Student: An arginine on one strand of the target catches my eye, with greasy binder side chains against it and another positive charge nearby. The target is a fibrinogen C-terminal domain-containing protein: FLKNHHCANIFLLKGGKREEEKPFRDCADVYHAGFNKSGIYTIYINNMPEPKKVFCNMDINGGGWTVIQHREDGSLDFQRGWKEYKMGFGNPSGEYWLGNEFIFAITSQRQYTLRIELMDWEGNRAYSQYDRFHIGNEKQNYR

The starting minibinder is: MIIFIPRSPNRLTIYDDDGDPLLEITRGDDPNVLRVTAFDDDPILGVPPGKGVPLGEITLLLRR

Structure prediction before any mutation:
């Protein structure tokens, strides 16, 4: 990790095999770089000091979906306070919440579609999609 | 579109630009049961509005 006021481009030019590649900003960047397998990837969210591990879904409609929340078995306690919902909790290998601050940072730069995937205990699936999804900053309570 | 994140993890509500709810995910008495509520004319394919449908997985995803 390097401090956020150092130019990341300088260190990428000095680094290993990724000298010529820009950092992945979301899972769409990961997909377009040729990674077509769903799994955990590291993305570099603008205005955030640390890279973030996220689950990328590459199987749904052309891939490139950045997972911001996953619930599957109730093993993770979602009764959390403001700070935890702000910064995220859980692990992308299972249940997690990415964090409102990261969701704000992602959606404030570009227009995003929110997709909600549901599956019941019998394996029946449903989804909903909402174009032009965004949230406000912390002062706006992430509305 | 506006997402309002409740202080309690038992309720997640998605709102339209006018501040009206579109979709709500709630936790019932059984912590392993999540419910999806669609408001008015069903924005969710195959899920009846207002029913407590037991869900195995819920995933929220973003793509540009």
């Amino acid at each position: 990790f390097l401090k956020n006021h150092h130019c990341a481009n300088i260190f990428l030019l000095k680094g290993g095999k990724r000298e010529e590649e820009k950092p992945f900003r979301d899972c769409a960047d990961v997909y377009h770089a040729g990674f077509n397998k769903s799994g955990i990837y590291t993305i570099y969210i603008n205005n955030m000091p640390e890279p973030k591990k996220v689950f990328c879904n590459m199987d749904i409609n052309g891939g490139g979906w950045t997972v911001i929340q996953h619930r599957e078995d109730g093993s993770l306690d979602f009764q959390r306070g403001w700070k935890e919902y702000k910064m995220g909790f859980g692990n992308p290998s299972g249940e997690y919440w990415l964090g409102n601050e990261f969701i704000f940072a992602i959606t404030s730069q570009r227009q995003y579609t929110l997709r909600i995937e549901l599956m019941d205990w019998e394996g029946n699936r449903a989804y909903s999609q909402y174009d032009r999804f965004h949230i406000g900053n912390e002062k706006q309570n992430y509305r | 579109m506006i997402i309002f994140i409740p202080r309690s993890p038992n309720r997640l509500t998605i709102y339209d630009d006018d501040g009206d709810p579109l979709l709500e995910i709630t936790r019932g008495d059984d912590p392993n049961v999540l419910r999806v509520t669609a408001f008015d004319d069903d924005p969710i394919l195959g899920v009846p509005p207002g029913k407590g449908v037991p869900l195995g997985e819920i995933t929220l995803l973003l793509r540009r």

Tutor: That is the target's Arg71, beside binder strand 5, which pairs with the target's backbone. Every structure and binding effect here is predicted; no binder has been made or tested.

Student: What is the expected effect of I58Y and L62I?

Tutor: Expected to enhance binding, so both enter the baseline, our best design so far. On strand 5, Tyr58 keeps isoleucine's packing on target Arg71 and Leu118 and adds a hydrogen bond to Gln69. Ile62 touches the same hydrophobic target residues as leucine. The new bond may help, but the substitutions aren't separated.

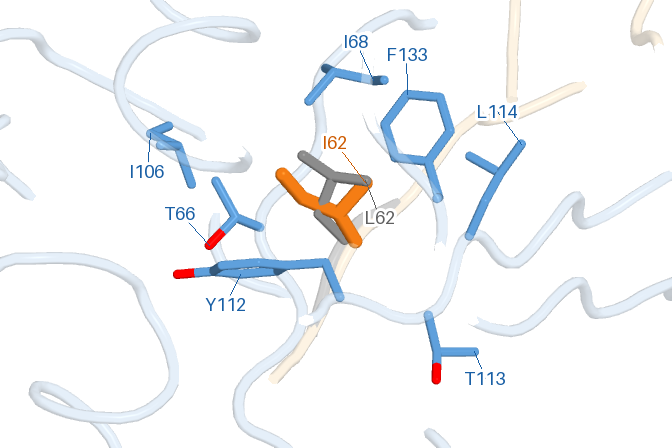
L62I near target Ile68, Tyr112, Leu114 and Phe133, with the old side chain gray, the new orange and target residues blue. Here and below, any dashes link polar atoms that lie close in one sampled model; the text counts only contacts that most of the models share.

Student: Do P49Y and L60V hurt binding?

Tutor: No, they're predicted to be essentially neutral, and the baseline stays. Loop position 49 makes no lasting contact either way. Val60 keeps leucine's backbone bonds to target Ile68 and Gln69 and also touches Leu114.

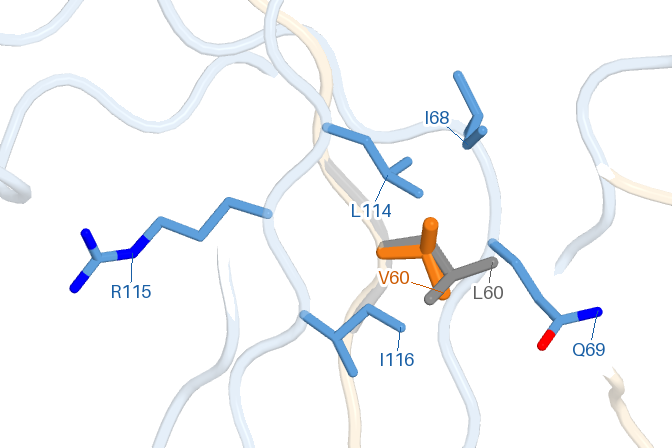
L60V near target Ile68, Gln69 and Ile116.

Student: Consider I3V, F4Y and L60V. Do they raise, lower or preserve binding?

Tutor: They preserve predicted binding and aren't kept. On strand 1, position 3 goes from grazing target Arg143 to packing on Phe133, while position 4 trades Trp97 for Arg143. Val60 behaves as before.

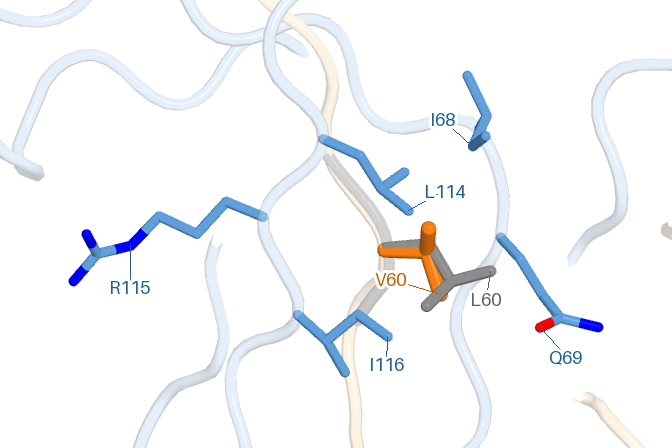
L60V beside target Leu114 and Ile116.

Student: What should I expect from I25A, L61I and I62F?

Tutor: Sharply diminished predicted binding, so we discard them. No reliable pose emerges. In the baseline, Ile25 only brushes the target, but Leu61 lies against its Trp65 and Val67, and Ile62 against Ile68 and Phe133. Altered branching or extra bulk might disrupt strand 5, though no single culprit is established.

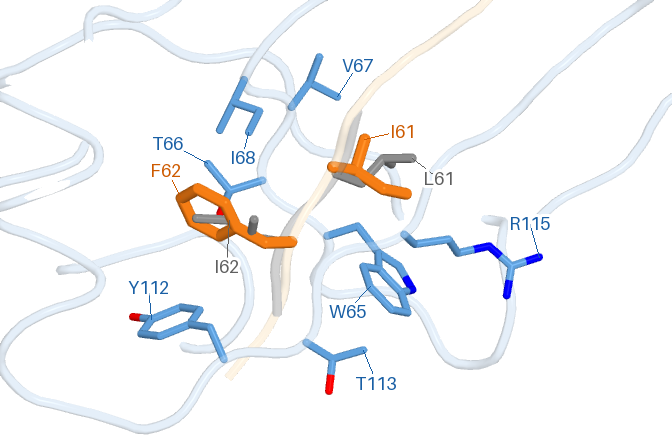
I62F and L61I near target Trp65, Val67 and Ile68.

Student: Do L55D and L60I weaken binding?

Tutor: Yes, predicted binding suffers, and both are dropped. The pose is too uncertain to read. Leu55 packs on target Leu118 in the baseline, where a charge plausibly fits poorly, but Ile60 could also contribute.

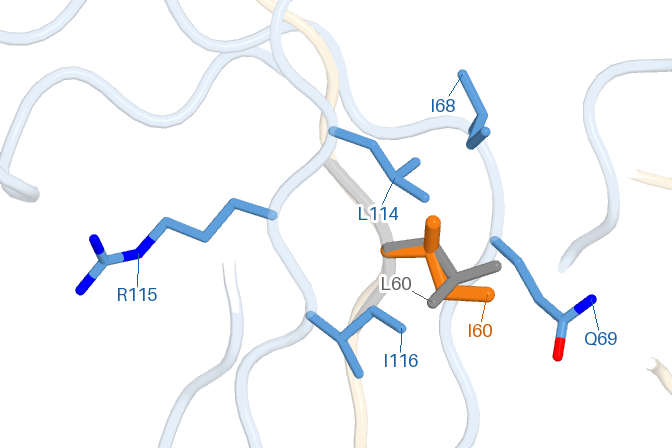
L60I near target Ile68 and Ile116.

Student: Consider I2F, P9Y and T59R. Which way does binding go?

Tutor: It holds level in the prediction, so the baseline stands. Position 2 leaves target Leu114 and Phe133 for Arg143. Tyr9 reaches target Arg80 and Tyr85, where proline touched Phe78 and Gln79. Arg59 loses threonine's hydrogen bond to target His70 but keeps its backbone pairing. Gains and losses may cancel.

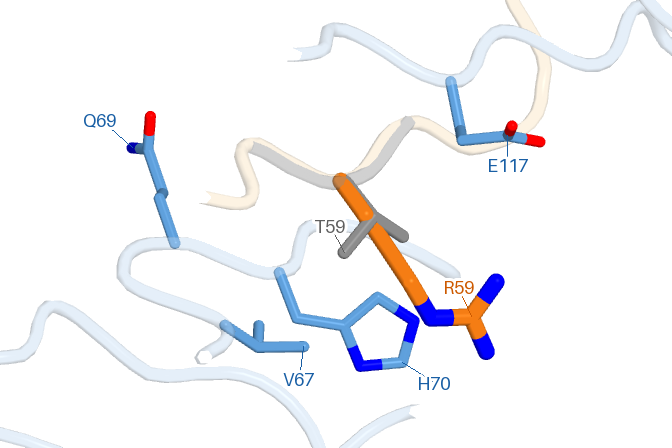
T59R near target His70 and Glu117.

Student: What is the expected effect of F4Y, I44L and L55I?

Tutor: Expected to enhance binding, and all are kept. Loop residue Leu44 packs on target Tyr127, which isoleucine only grazed. However, position 4 loses target Trp97, and position 55 loses its backbone bond to Trp121 while staying on Leu118. The contacts don't clearly explain the gain.

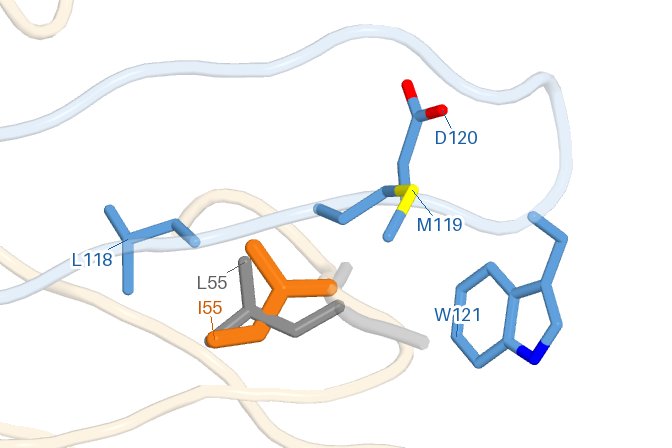
L55I near target Leu118 and Trp121.

Student: Do I3V, R27D and L60V hurt?

Tutor: No, they're essentially neutral in the model, and aren't adopted. On strand 3, Asp27 replaces repulsion from target Arg71 with a salt bridge, though binder Pro9 loses its backbone bond there. The valines keep their predecessors' contacts, adding target Ile135 and Leu114.

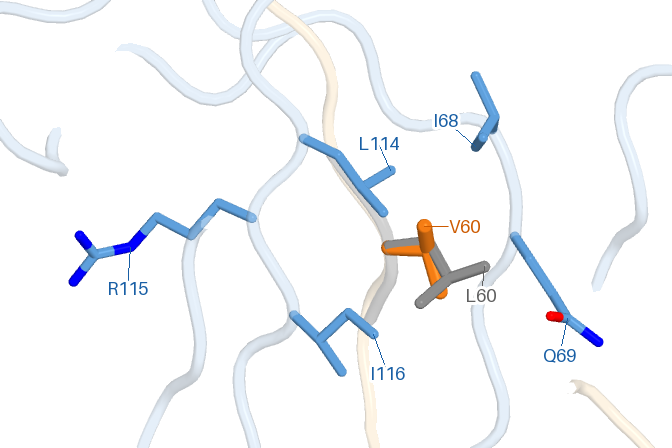
L60V near target Ile68, Leu114 and Ile116.

Student: Consider I3K, Y4L and R64N. Up, down or unchanged?

Tutor: Predicted binding is about unchanged, as is the baseline. Position 3 swaps target Phe133 for Arg143, while Leu4 gains Trp97 and Phe133. Terminal Asn64 gives up arginine's salt bridges to target Asp26 and Asp29, but escapes repulsion from Arg110, perhaps compensating.

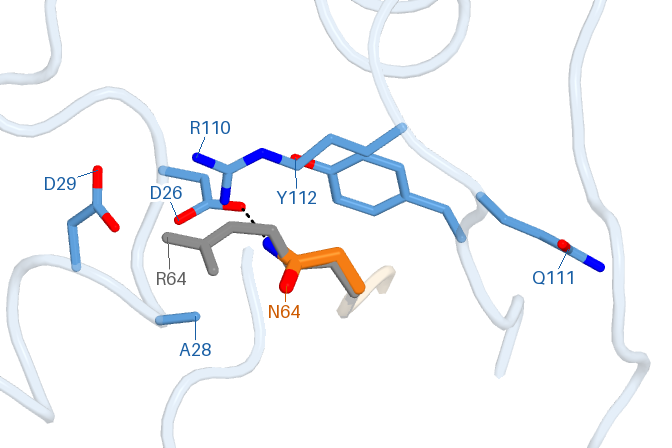
R64N near target Asp26, Asp29 and Arg110.

Student: What should P6G and G56R do?

Tutor: They're expected to enhance binding, and both carry forward. Position 6 hardly reaches target Tyr85 either way. Arg56 retains glycine's backbone pairing and adds packing on target Met119 and Trp121, a plausible use for its long side chain. Binder Ile55 regains the bond to target Trp121.

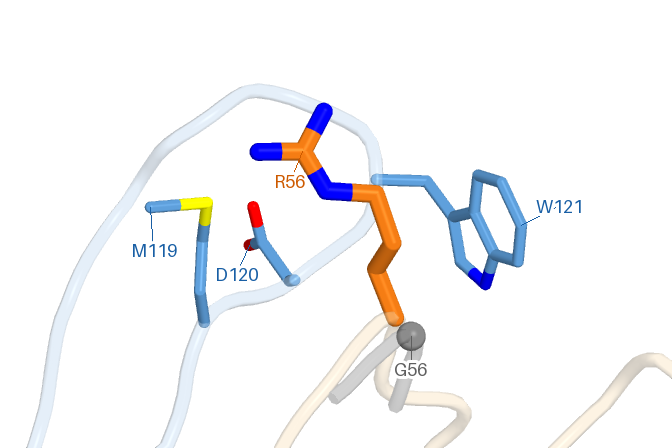
G56R near target Met119 and Trp121.

Student: Do I5Q, G6V and L22Y cost any binding?

Tutor: Yes, predicted binding suffers, so they're dropped. Gln5 loses isoleucine's packing on target Trp97, although Val6 now meets Trp97 and Tyr85. Position 22 stays on target Tyr130, but binder Ile14 loses both Tyr130 and Leu114. Disturbed hydrophobic packing may be responsible.

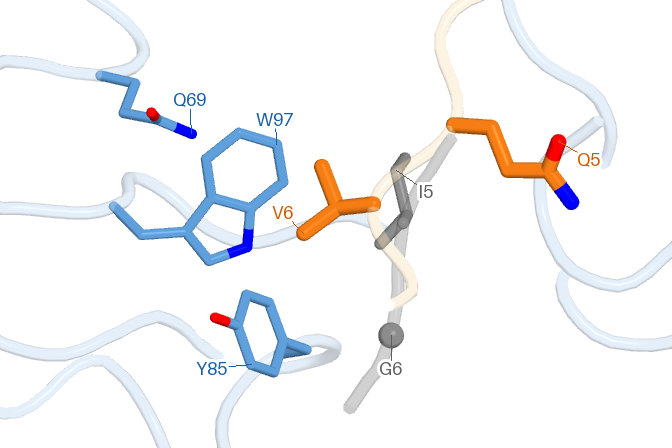
G6V and I5Q near target Tyr85 and Trp97, with the old binder laid onto the new pose.

Student: Consider I2E, I3V and I5L. Do they raise, lower or preserve binding?

Tutor: They raise predicted binding and join the baseline. Glu2 leaves target Arg143 to hydrogen-bond with His134. Val3 stays on target Phe133, adds Tyr130 and pairs with Arg132's backbone. Position 5 moves from target Trp97 to Phe133. Strand 1 seems better seated, probably a joint effect, since earlier combinations containing I3V were neutral.

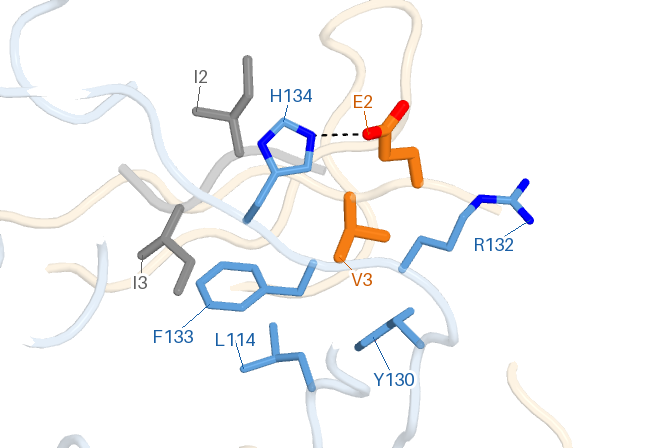
I3V and I2E near target Tyr130, Arg132, Phe133 and His134, with the old binder laid onto the new pose.

Student: What is the expected effect of R27D and L60V?

Tutor: Expected to enhance binding; both are kept. Asp27 bridges to target Arg71, replacing arginine's bridge to Glu95. Val60 loses target Leu114 but holds Ile68 and Ile116, and binder Arg7 gains a hydrogen bond to target Gln69. This pair was neutral in an earlier round with I3V, so the surrounding sequence seems to matter.

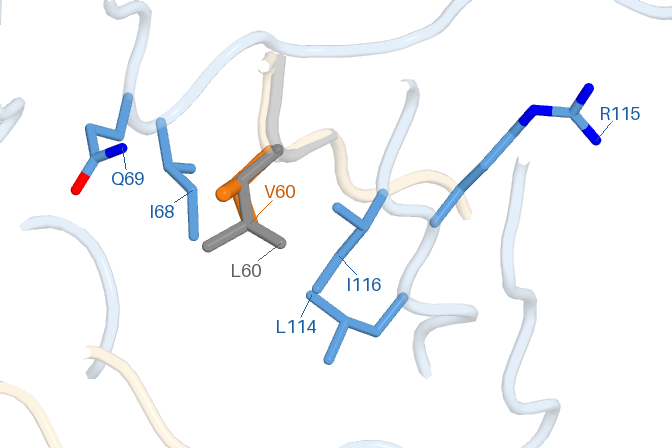
L60V near target Ile68, Gln69 and Ile116.

Student: Do S8T, G46P and P54I hurt binding?

Tutor: Yes, it suffers in the prediction, and none is retained. These positions at most skim the target, before and after. Yet binder Arg7 loses target Gln69, Leu44 loses Leu118 and Leu45 loses Asp120. Moving prolines may reshape the backbone.

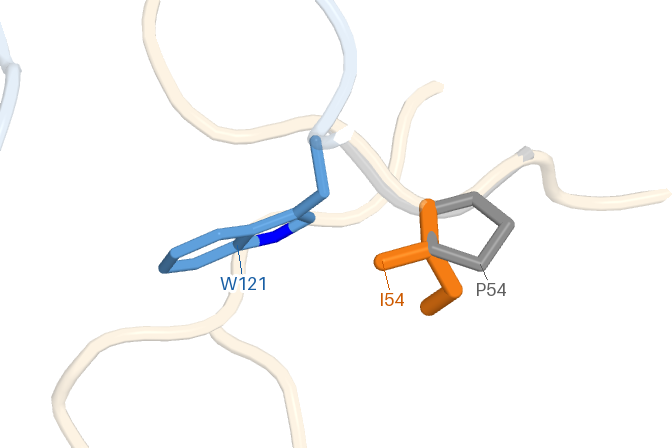
P54I near target Trp121.

Student: Consider R7A and E57D. What happens to binding?

Tutor: It's predicted to be preserved, and the baseline stays. Ala7 sheds hydrogen bonds to target Gln69 and Tyr85, but also repulsion from Arg71. The shorter Asp57 eases repulsion from target Glu72 but loses packing on Met119. Elsewhere, binder Glu2 gains a salt bridge to target Arg132.

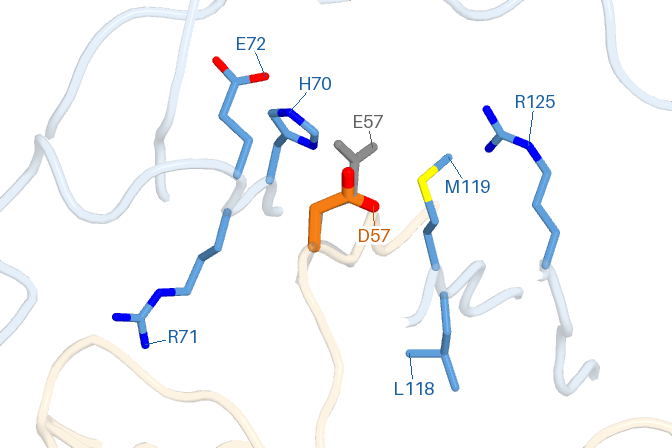
E57D near target Glu72 and Met119.

Student: What should I expect from P49Y with E57D?

Tutor: Diminished predicted binding, so neither is kept. Position 49 still lacks steady contact. Asp57 again loses packing on target Met119, and binder Leu45 leaves target Asp120, Asn124 and Ala126. Each substitution has appeared in a neutral round, so blame is uncertain.

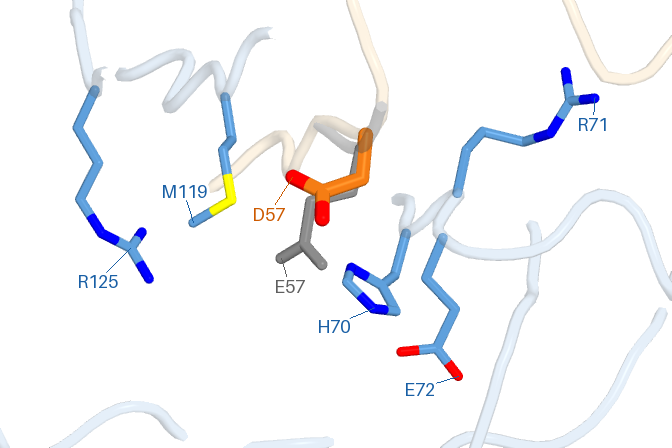
E57D near target His70, Glu72 and Met119.

Student: Which design comes out best?

Tutor: The baseline set by R27D and L60V, predicted to bind far better than the start, with a confident interface: MEVYLGRSPNRLTIYDDDGDPLLEITDGDDPNVLRVTAFDDDPLLGVPPGKGVPIREYTVLIRR

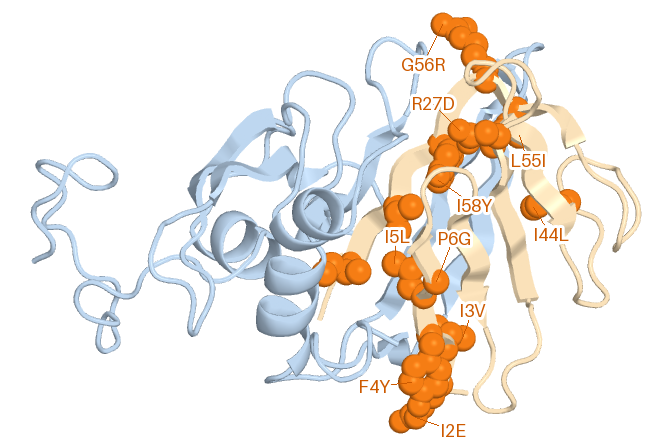
The final complex, target pale blue and binder pale orange, with side chains that differ from the start as orange spheres.

Student: So what does this target want?

Tutor: The predictions favor a strand, binder residues 55 to 63, bonded to the target backbone on both sides. They favor aliphatic side chains at binder positions 55 and 60 to 62, a long one at 56 against target Met119 and Trp121, and tyrosine at 58 reaching target Gln69. In the binder's strand 1, they favor hydrophobic residues at 3 and 5 against target Phe133, with glutamate at 2. An acid at 27 complements target Arg71, though its benefit depends on context.

They caution against charge at binder position 55, reshaping 61 and 62 together, a polar residue at 5, and moving prolines around 46 and 54. All these lessons come from combined substitutions, so each remains an inference.